An arginine on one strand of the target, a DUF5615 domain-containing protein, makes a distinctive landmark: a helix, loops and a strand of the starting 64-residue minibinder all converge on it. The structures and binding outcomes described here all come from computation, not experiment.

Target sequence: MRFLVDECTGSKVARWLRDRGYEVFSVYDEARGISDDEVLEKALNENWILITNDKDFGDKVFREGSSHRGIVFLRLENERATNKINKLQLLLENYADRLPEQFVVVTENKVRFASP

Starting binder: MTKREKLKEKLAEMFNANMGDENVSPESWEEFQKLRAKFGYKPVEEISMAEAERRARERRKKKQ

This is the structural model for those sequences.
């Protein structure tokens, strides 16, 4: 699986994913400052699952109808990288095969899967 | 704005209000799911992190 890690999600998350053997593009490290539309377009065209904590991507998919290859939206009260990593670890250990093409919302205590 | 466009806007609002709120009321959640079904979407599946952790432990035990 290939992950595009949004700028606000951060480089520590991207590094952790690489250390686990995933192919990763880090917006913070490799394309700082690109727009949310450019992030979505890159993820679609190059077949990345997007990891983000930016609420605008829900609107782009469900209000505006934008296409994607899978989105993991982190809505966490504790925004430290270690908490993001802990949630992602649980998600990947149990539900990795359910991430492609899905809009997945991760909160502190729940995971929600929205498909088209 | 047409009736369908207003309903689509309402669905997007309900998506934002329900998907990120782990304490959403059962009534709000049910209304959200019904509106999604009206547009042909599948039900949103919800899994607790506690369940995810239990499954991870069970998978590790089976491998050992």
């Amino acid at each position: 699986m290939r992950f595009l890690v949004d700028e606000c999600t951060g480089s520590k998350v991207a590094r952790w994913l690489r250390d686990r053997g995933y192919e990763v593009f880090s917006v913070y490290d490799e394309a700082r400052g690109i727009s949310d539309d450019e992030v979505l377009e890159k993820a679609l065209n190059e077949n990345w699952i997007l990891i983000t904590n930016d609420k605008d991507f829900g609107d782009k998919v469900f209000r505006e109808g934008s296409s994607h290859r899978g989105i993991v939206f982190l809505r966490l009260e504790n925004e430290r990288a270690t908490n993001k990593i802990n949630k992602l670890q649980l998600l990947l250990e149990n539900y990795a095969d359910r991430l492609p093409e899905q809009f997945v919302v991760v909160t502190e205590n729940k995971v929600r899967f929205a498909s088209p | 704005m047409t009736k369908r466009e207003k309903l689509k806007e309402k669905l997007a609002e309900m998506f934002n209000a329900n998907m990120g709120d782990e304490n959403v009321s059962p009534e709000s959640w049910e209304e959200f799911q019904k509106l999604r079904a009206k547009f042909g979407y599948k039900p949103v599946e919800e899994i607790s992190m506690a369940e995810a952790e239990r499954r991870a432990r069970e998978r590790r035990k089976k491998k050992q």

That arginine is the target's R112. To one side of it, the binder's first helix lies against target residues D59, F62, R63 and F103. The binder's short strand pairs with the backbone of the target's V111 and F113, and its third helix runs past E93, N94 and Y95. Each mutant is made from, and compared with, the best design so far, called the template. Edits always refer to binder residues.

## F15H/M49A

F15H/M49A leaves predicted affinity about level. In the first helix, histidine keeps contact with the target's F62 but loses F103. In the third, alanine gives up methionine's contacts with the target's K87, K110 and V111, while retaining the backbone hydrogen bond to N109. Small gains elsewhere, such as binder M19 reaching target A114, may offset these losses.

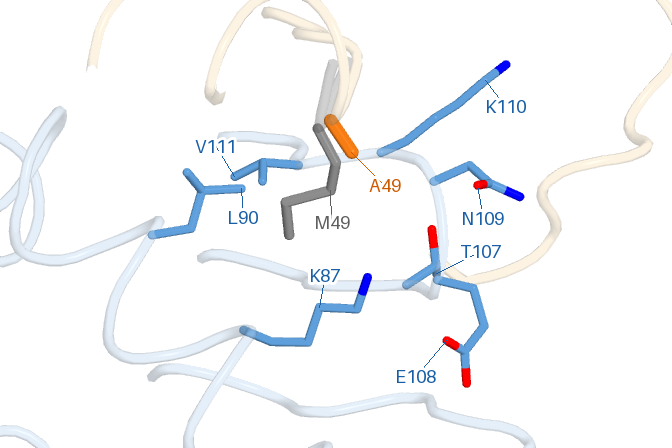
M49A near target K87, N109, K110 and V111, with the old side chain gray, the new one orange and target residues blue. Here and below, any dashes link polar atoms that lie close in one sampled model; the text follows the consensus of the predictions, so the two can differ.

## A12I

A12I has no clear effect on predicted binding. Alanine in the first helix touches the target's R63, and the larger isoleucine also reaches F62, although binder E9 stops resting against R63. There seems to be room for a branched side chain, with little net reward.

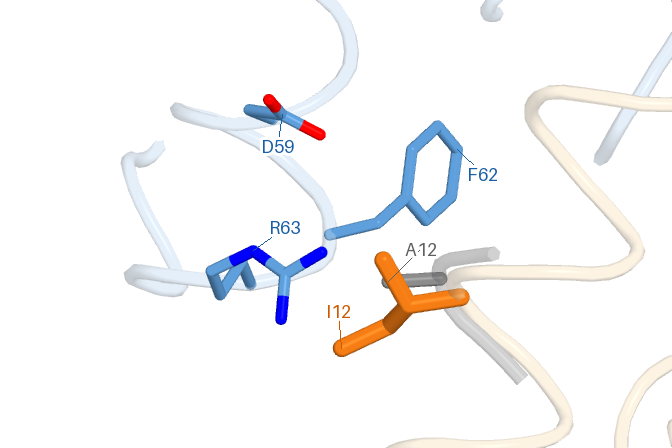
A12I beside target D59, F62 and R63.

## E45Y/A56G

E45Y/A56G is computed to be roughly neutral. On the binder's strand, tyrosine trades a salt bridge with the target's R98 for side-chain contact with R98 and F113, while binder I47 loses touch with F113. Backbone hydrogen bonds persist from position 45 to target F113 and from third-helix position 56 to target N94, which may explain the tolerance.

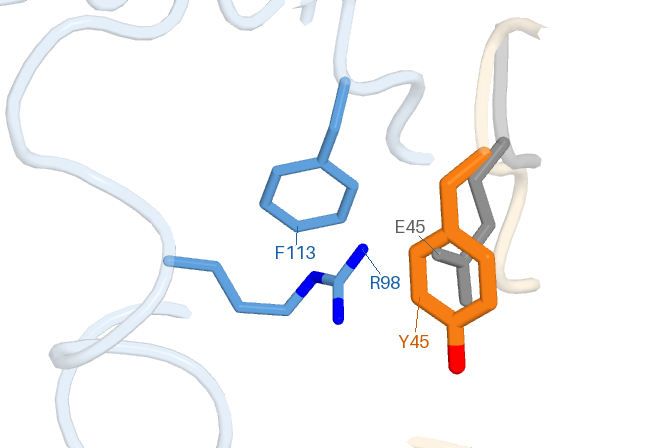
E45Y with target R98 and F113.

## E51K/R59K

With E51K/R59K, predicted affinity holds steady. Both edits lie in the third helix, where position 51 makes no lasting target contact with either charge. Arginine at 59 hydrogen-bonds to the backbone of the target's E93 and N94, whereas lysine keeps only E93. Binder R55 meanwhile settles against N94, perhaps compensating.

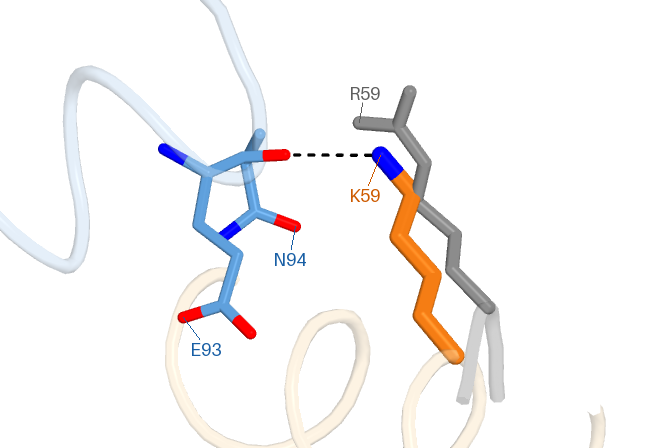
R59K next to target E93 and N94.

## K8R/E9Q

K8R/E9Q makes little difference to predicted binding. In the first helix, K8 only grazes the target, while arginine lies against its R63. Glutamine at 9 stays against R63 too, but without a charge it cannot keep the salt bridge. That ion pair appears dispensable, at least with R8 present.

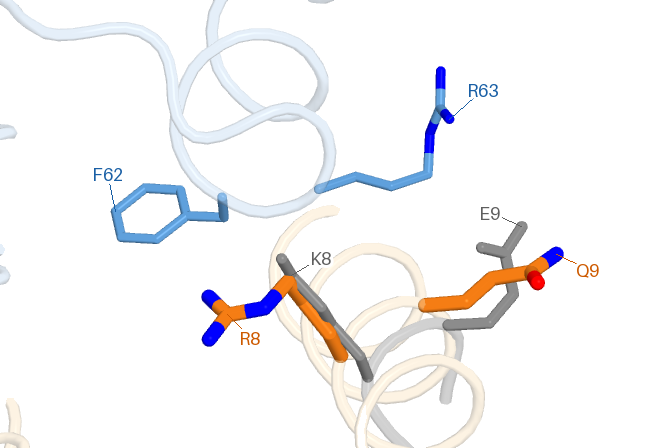
K8R/E9Q with target F62 and R63.

## E51Q

E51Q is computed to be about neutral. Neither side chain engages the target consistently, although binder R55 again meets target N94. Negative, positive and uncharged residues have now fared alike here, as expected for a position outside the interface.

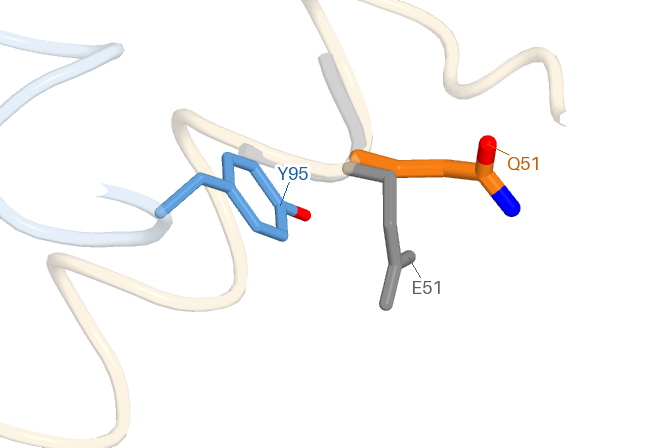
E51Q with target Y95 nearby.

## G20A

Predicted affinity hardly moves with G20A. Glycine, in the loop after the first helix, only skims the target's R75, V105, T107 and R112. Alanine makes a firmer contact with R75, but a methyl group buries little surface, and binder E9 loses some contact with target R63.

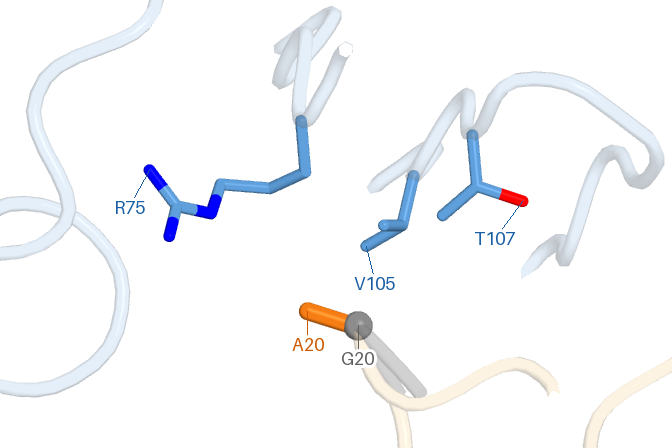
G20A facing target R75, V105 and T107.

## L7E

L7E leaves predicted binding essentially unchanged. This first-helix position has no stable contact with the target before or after, so the new charge has no evident partner to attract or repel. The template is still the starting design.

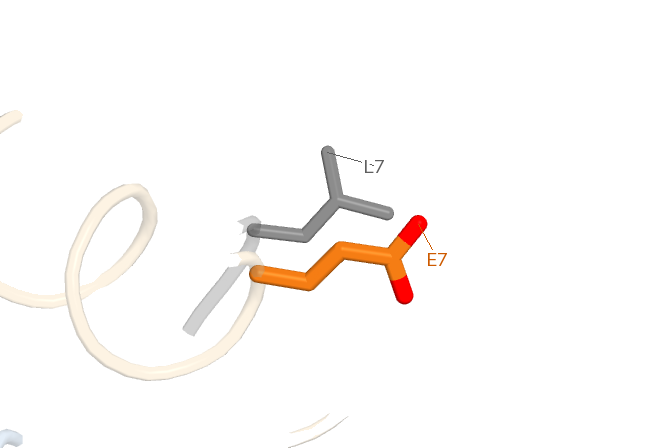
L7E, with no target residue close enough to draw.

## E22D

E22D is predicted to boost binding, and it becomes the template. Glutamate in the binder's loop hydrogen-bonds to the target's T107 and N109, including the N109 backbone. Aspartate keeps these bonds while shedding contact with K110 and some with T107. The contacts alone do not explain the gain, but a side chain one carbon shorter may pay less to hold its bonding position.

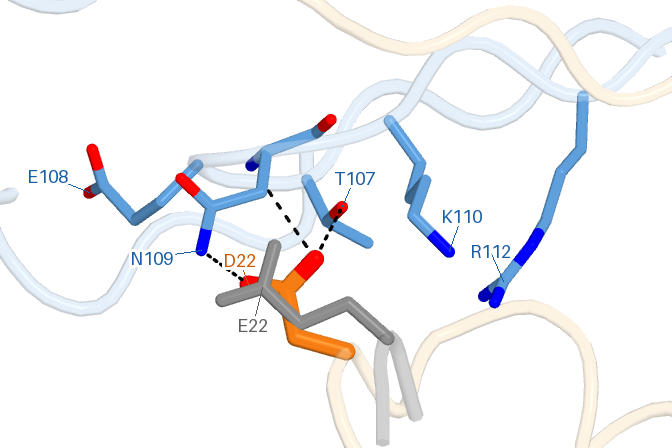
E22D beside target T107, N109 and K110.

## E46R

Predicted affinity falls with E46R. Glutamate on the binder's strand forms salt bridges with the target's K110 and R112. Arginine still lies against both, but brings a positive charge among positive charges. Exchanging attraction for repulsion is the likely cause, and the template keeps E46.

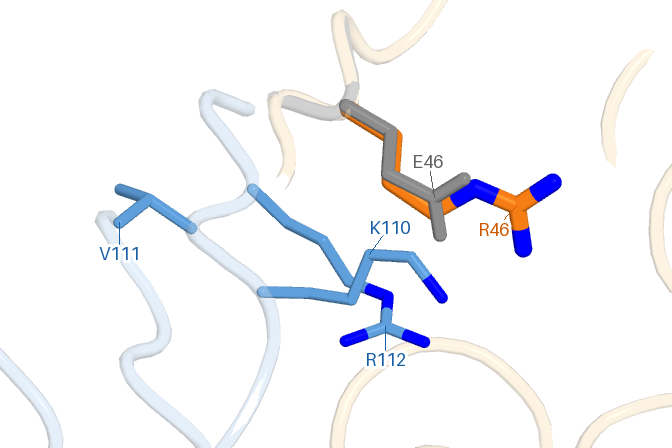
E46R near target K110 and R112.

## E45Q

E45Q is computed to be neutral or nearly so. The salt bridge to the target's R98 becomes a hydrogen bond, and the backbone pairing with F113 survives. Together with the earlier tyrosine, this suggests that position 45 needs no charge, even though its neighbor is sensitive to charge reversal.

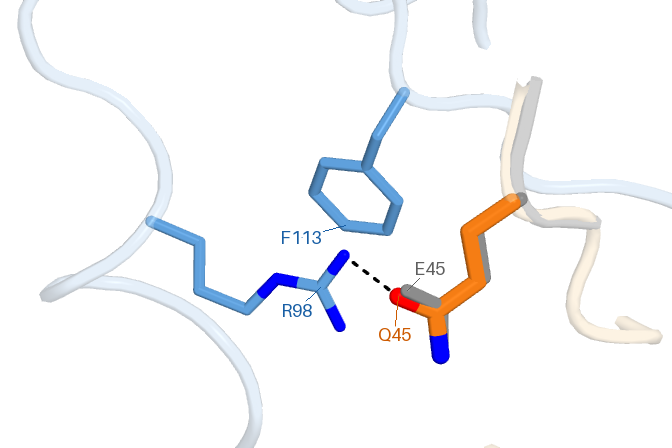
E45Q with target R98 and F113.

## A12I/G20Y

A12I/G20Y is computed to be favorable, and both edits join D22 in the template. Isoleucine touches the target's R63, as alanine did. Where glycine offered almost nothing, tyrosine nestles against the target's K55, F73, R75, F103 and V105. An aromatic ring suits both the nonpolar residues and the hydrocarbon stems of lysine and arginine.

Because A12I alone changed little on the earlier template, Y20 is the likelier source of the gain, though it is never tested alone. Alanine at 20 was presumably too small to cover this surface.

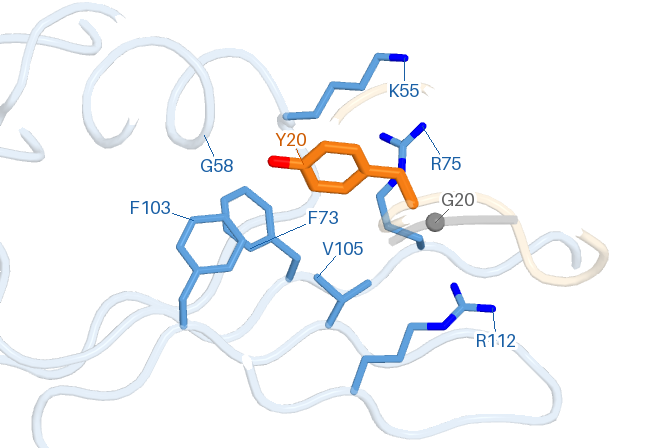
G20Y among target K55, F73, R75, F103 and V105.

## F15M

F15M leaves predicted affinity much where it was. Methionine preserves phenylalanine's contacts with the target's F62 and F103, and binder M19 now reaches F103 as well. A flexible nonpolar chain can apparently stand in for the ring, but the template retains F15.

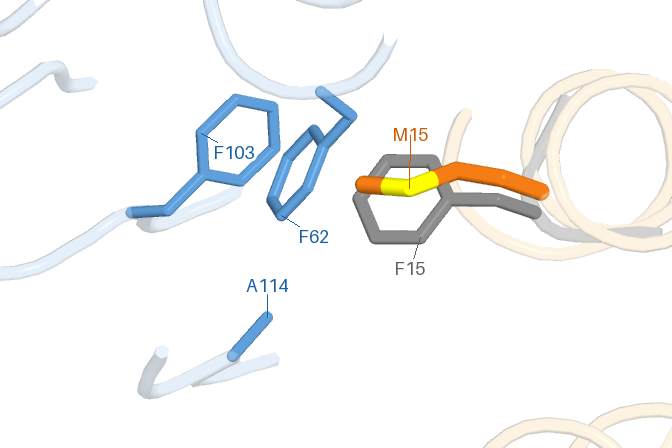
F15M against target F62 and F103.

## N18D/A52V

N18D/A52V produces no clear shift in predicted binding. Position 18, ending the first helix, bonds to the target's R112 through its backbone with either side chain. Valine in the third helix adds contacts with target L90 and Y95, but binder M49 loses L90 and D22 loses a backbone bond to R112. The gains and losses may cancel.

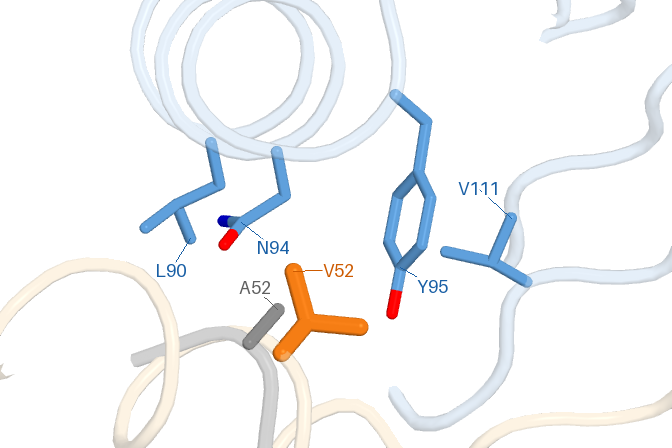
A52V near target L90, N94 and Y95.

## K42P

K42P is computed to be close to neutral. Lysine and proline alike only brush the target's S115 from the loop before the binder's strand. Proline restricts the backbone, but this loop seems to accommodate it.

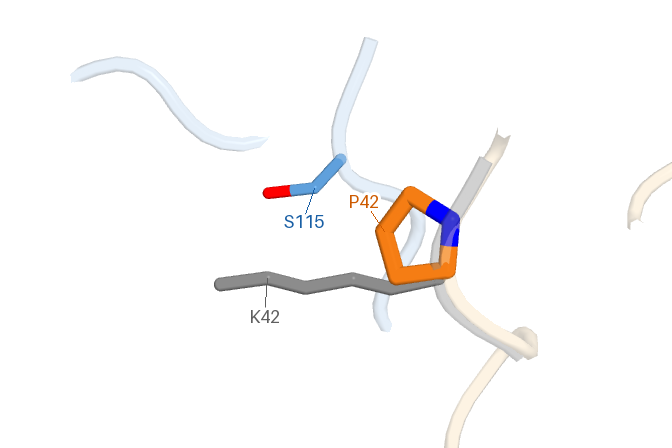
K42P beside target S115.

## R36Y

Predicted affinity rises with R36Y, which is carried forward. Arginine in the second helix hydrogen-bonds to the backbone of the target's S115; tyrosine gives that up and rests against F62. Binder M19 also gains target F103, while D22 loses its backbone bond to R112. Covering more of the aromatic patch plausibly outweighs the lost polar contacts.

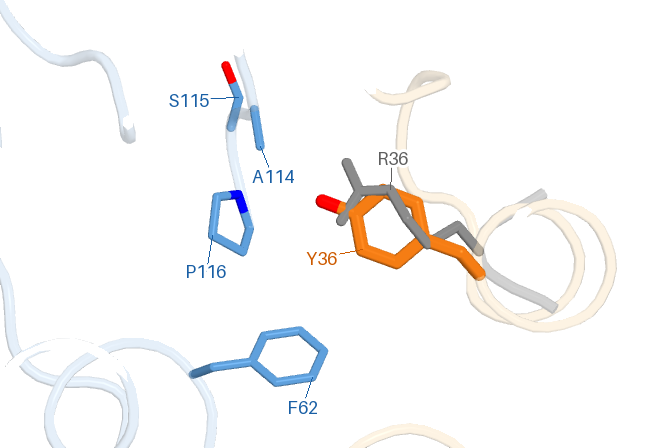
R36Y with target F62, A114, S115 and P116.

## What the predictions favor

The best design overall carries A12I/G20Y/E22D/R36Y. Its modelled interface is confident, and its predicted binding is far better than that of the start.

Final binder: MTKREKLKEKLIEMFNANMYDDNVSPESWEEFQKLYAKFGYKPVEEISMAEAERRARERRKKKQ

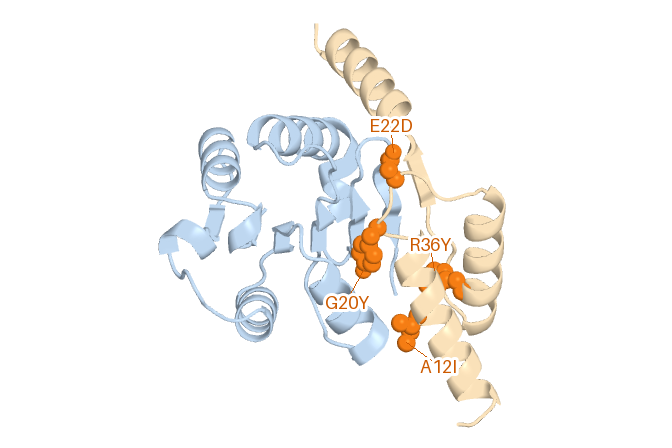
The whole final complex, with the target pale blue, the binder pale orange and side chains that differ from the start as orange spheres.

The predictions favor covering the target's nonpolar surface with large side chains. Tyrosine at binder position 20 fits the patch around target F73, F103 and V105, while tyrosine at 36 joins binder L11, I12, F15 and Y41 around target F62. Phenylalanine and methionine serve about equally at 15.

At the polar positions, they favor aspartate over glutamate at binder 22, facing target T107 and N109, and an acidic residue at 46, facing target K110 and R112. Avoid a positive charge at 46.

Backbone hydrogen bonds from binder 45, 47 and 49 to target F113, V111 and N109 persist throughout and probably anchor the pose, so preserve that alignment. The edits tried at binder 7, 42 and 51 bring little, as do changes to the salt bridges at 9 and 45. In the models, this target chiefly rewards aromatic cover on its nonpolar patches and well-placed acidic groups along its K110 to R112 strand and the preceding loop.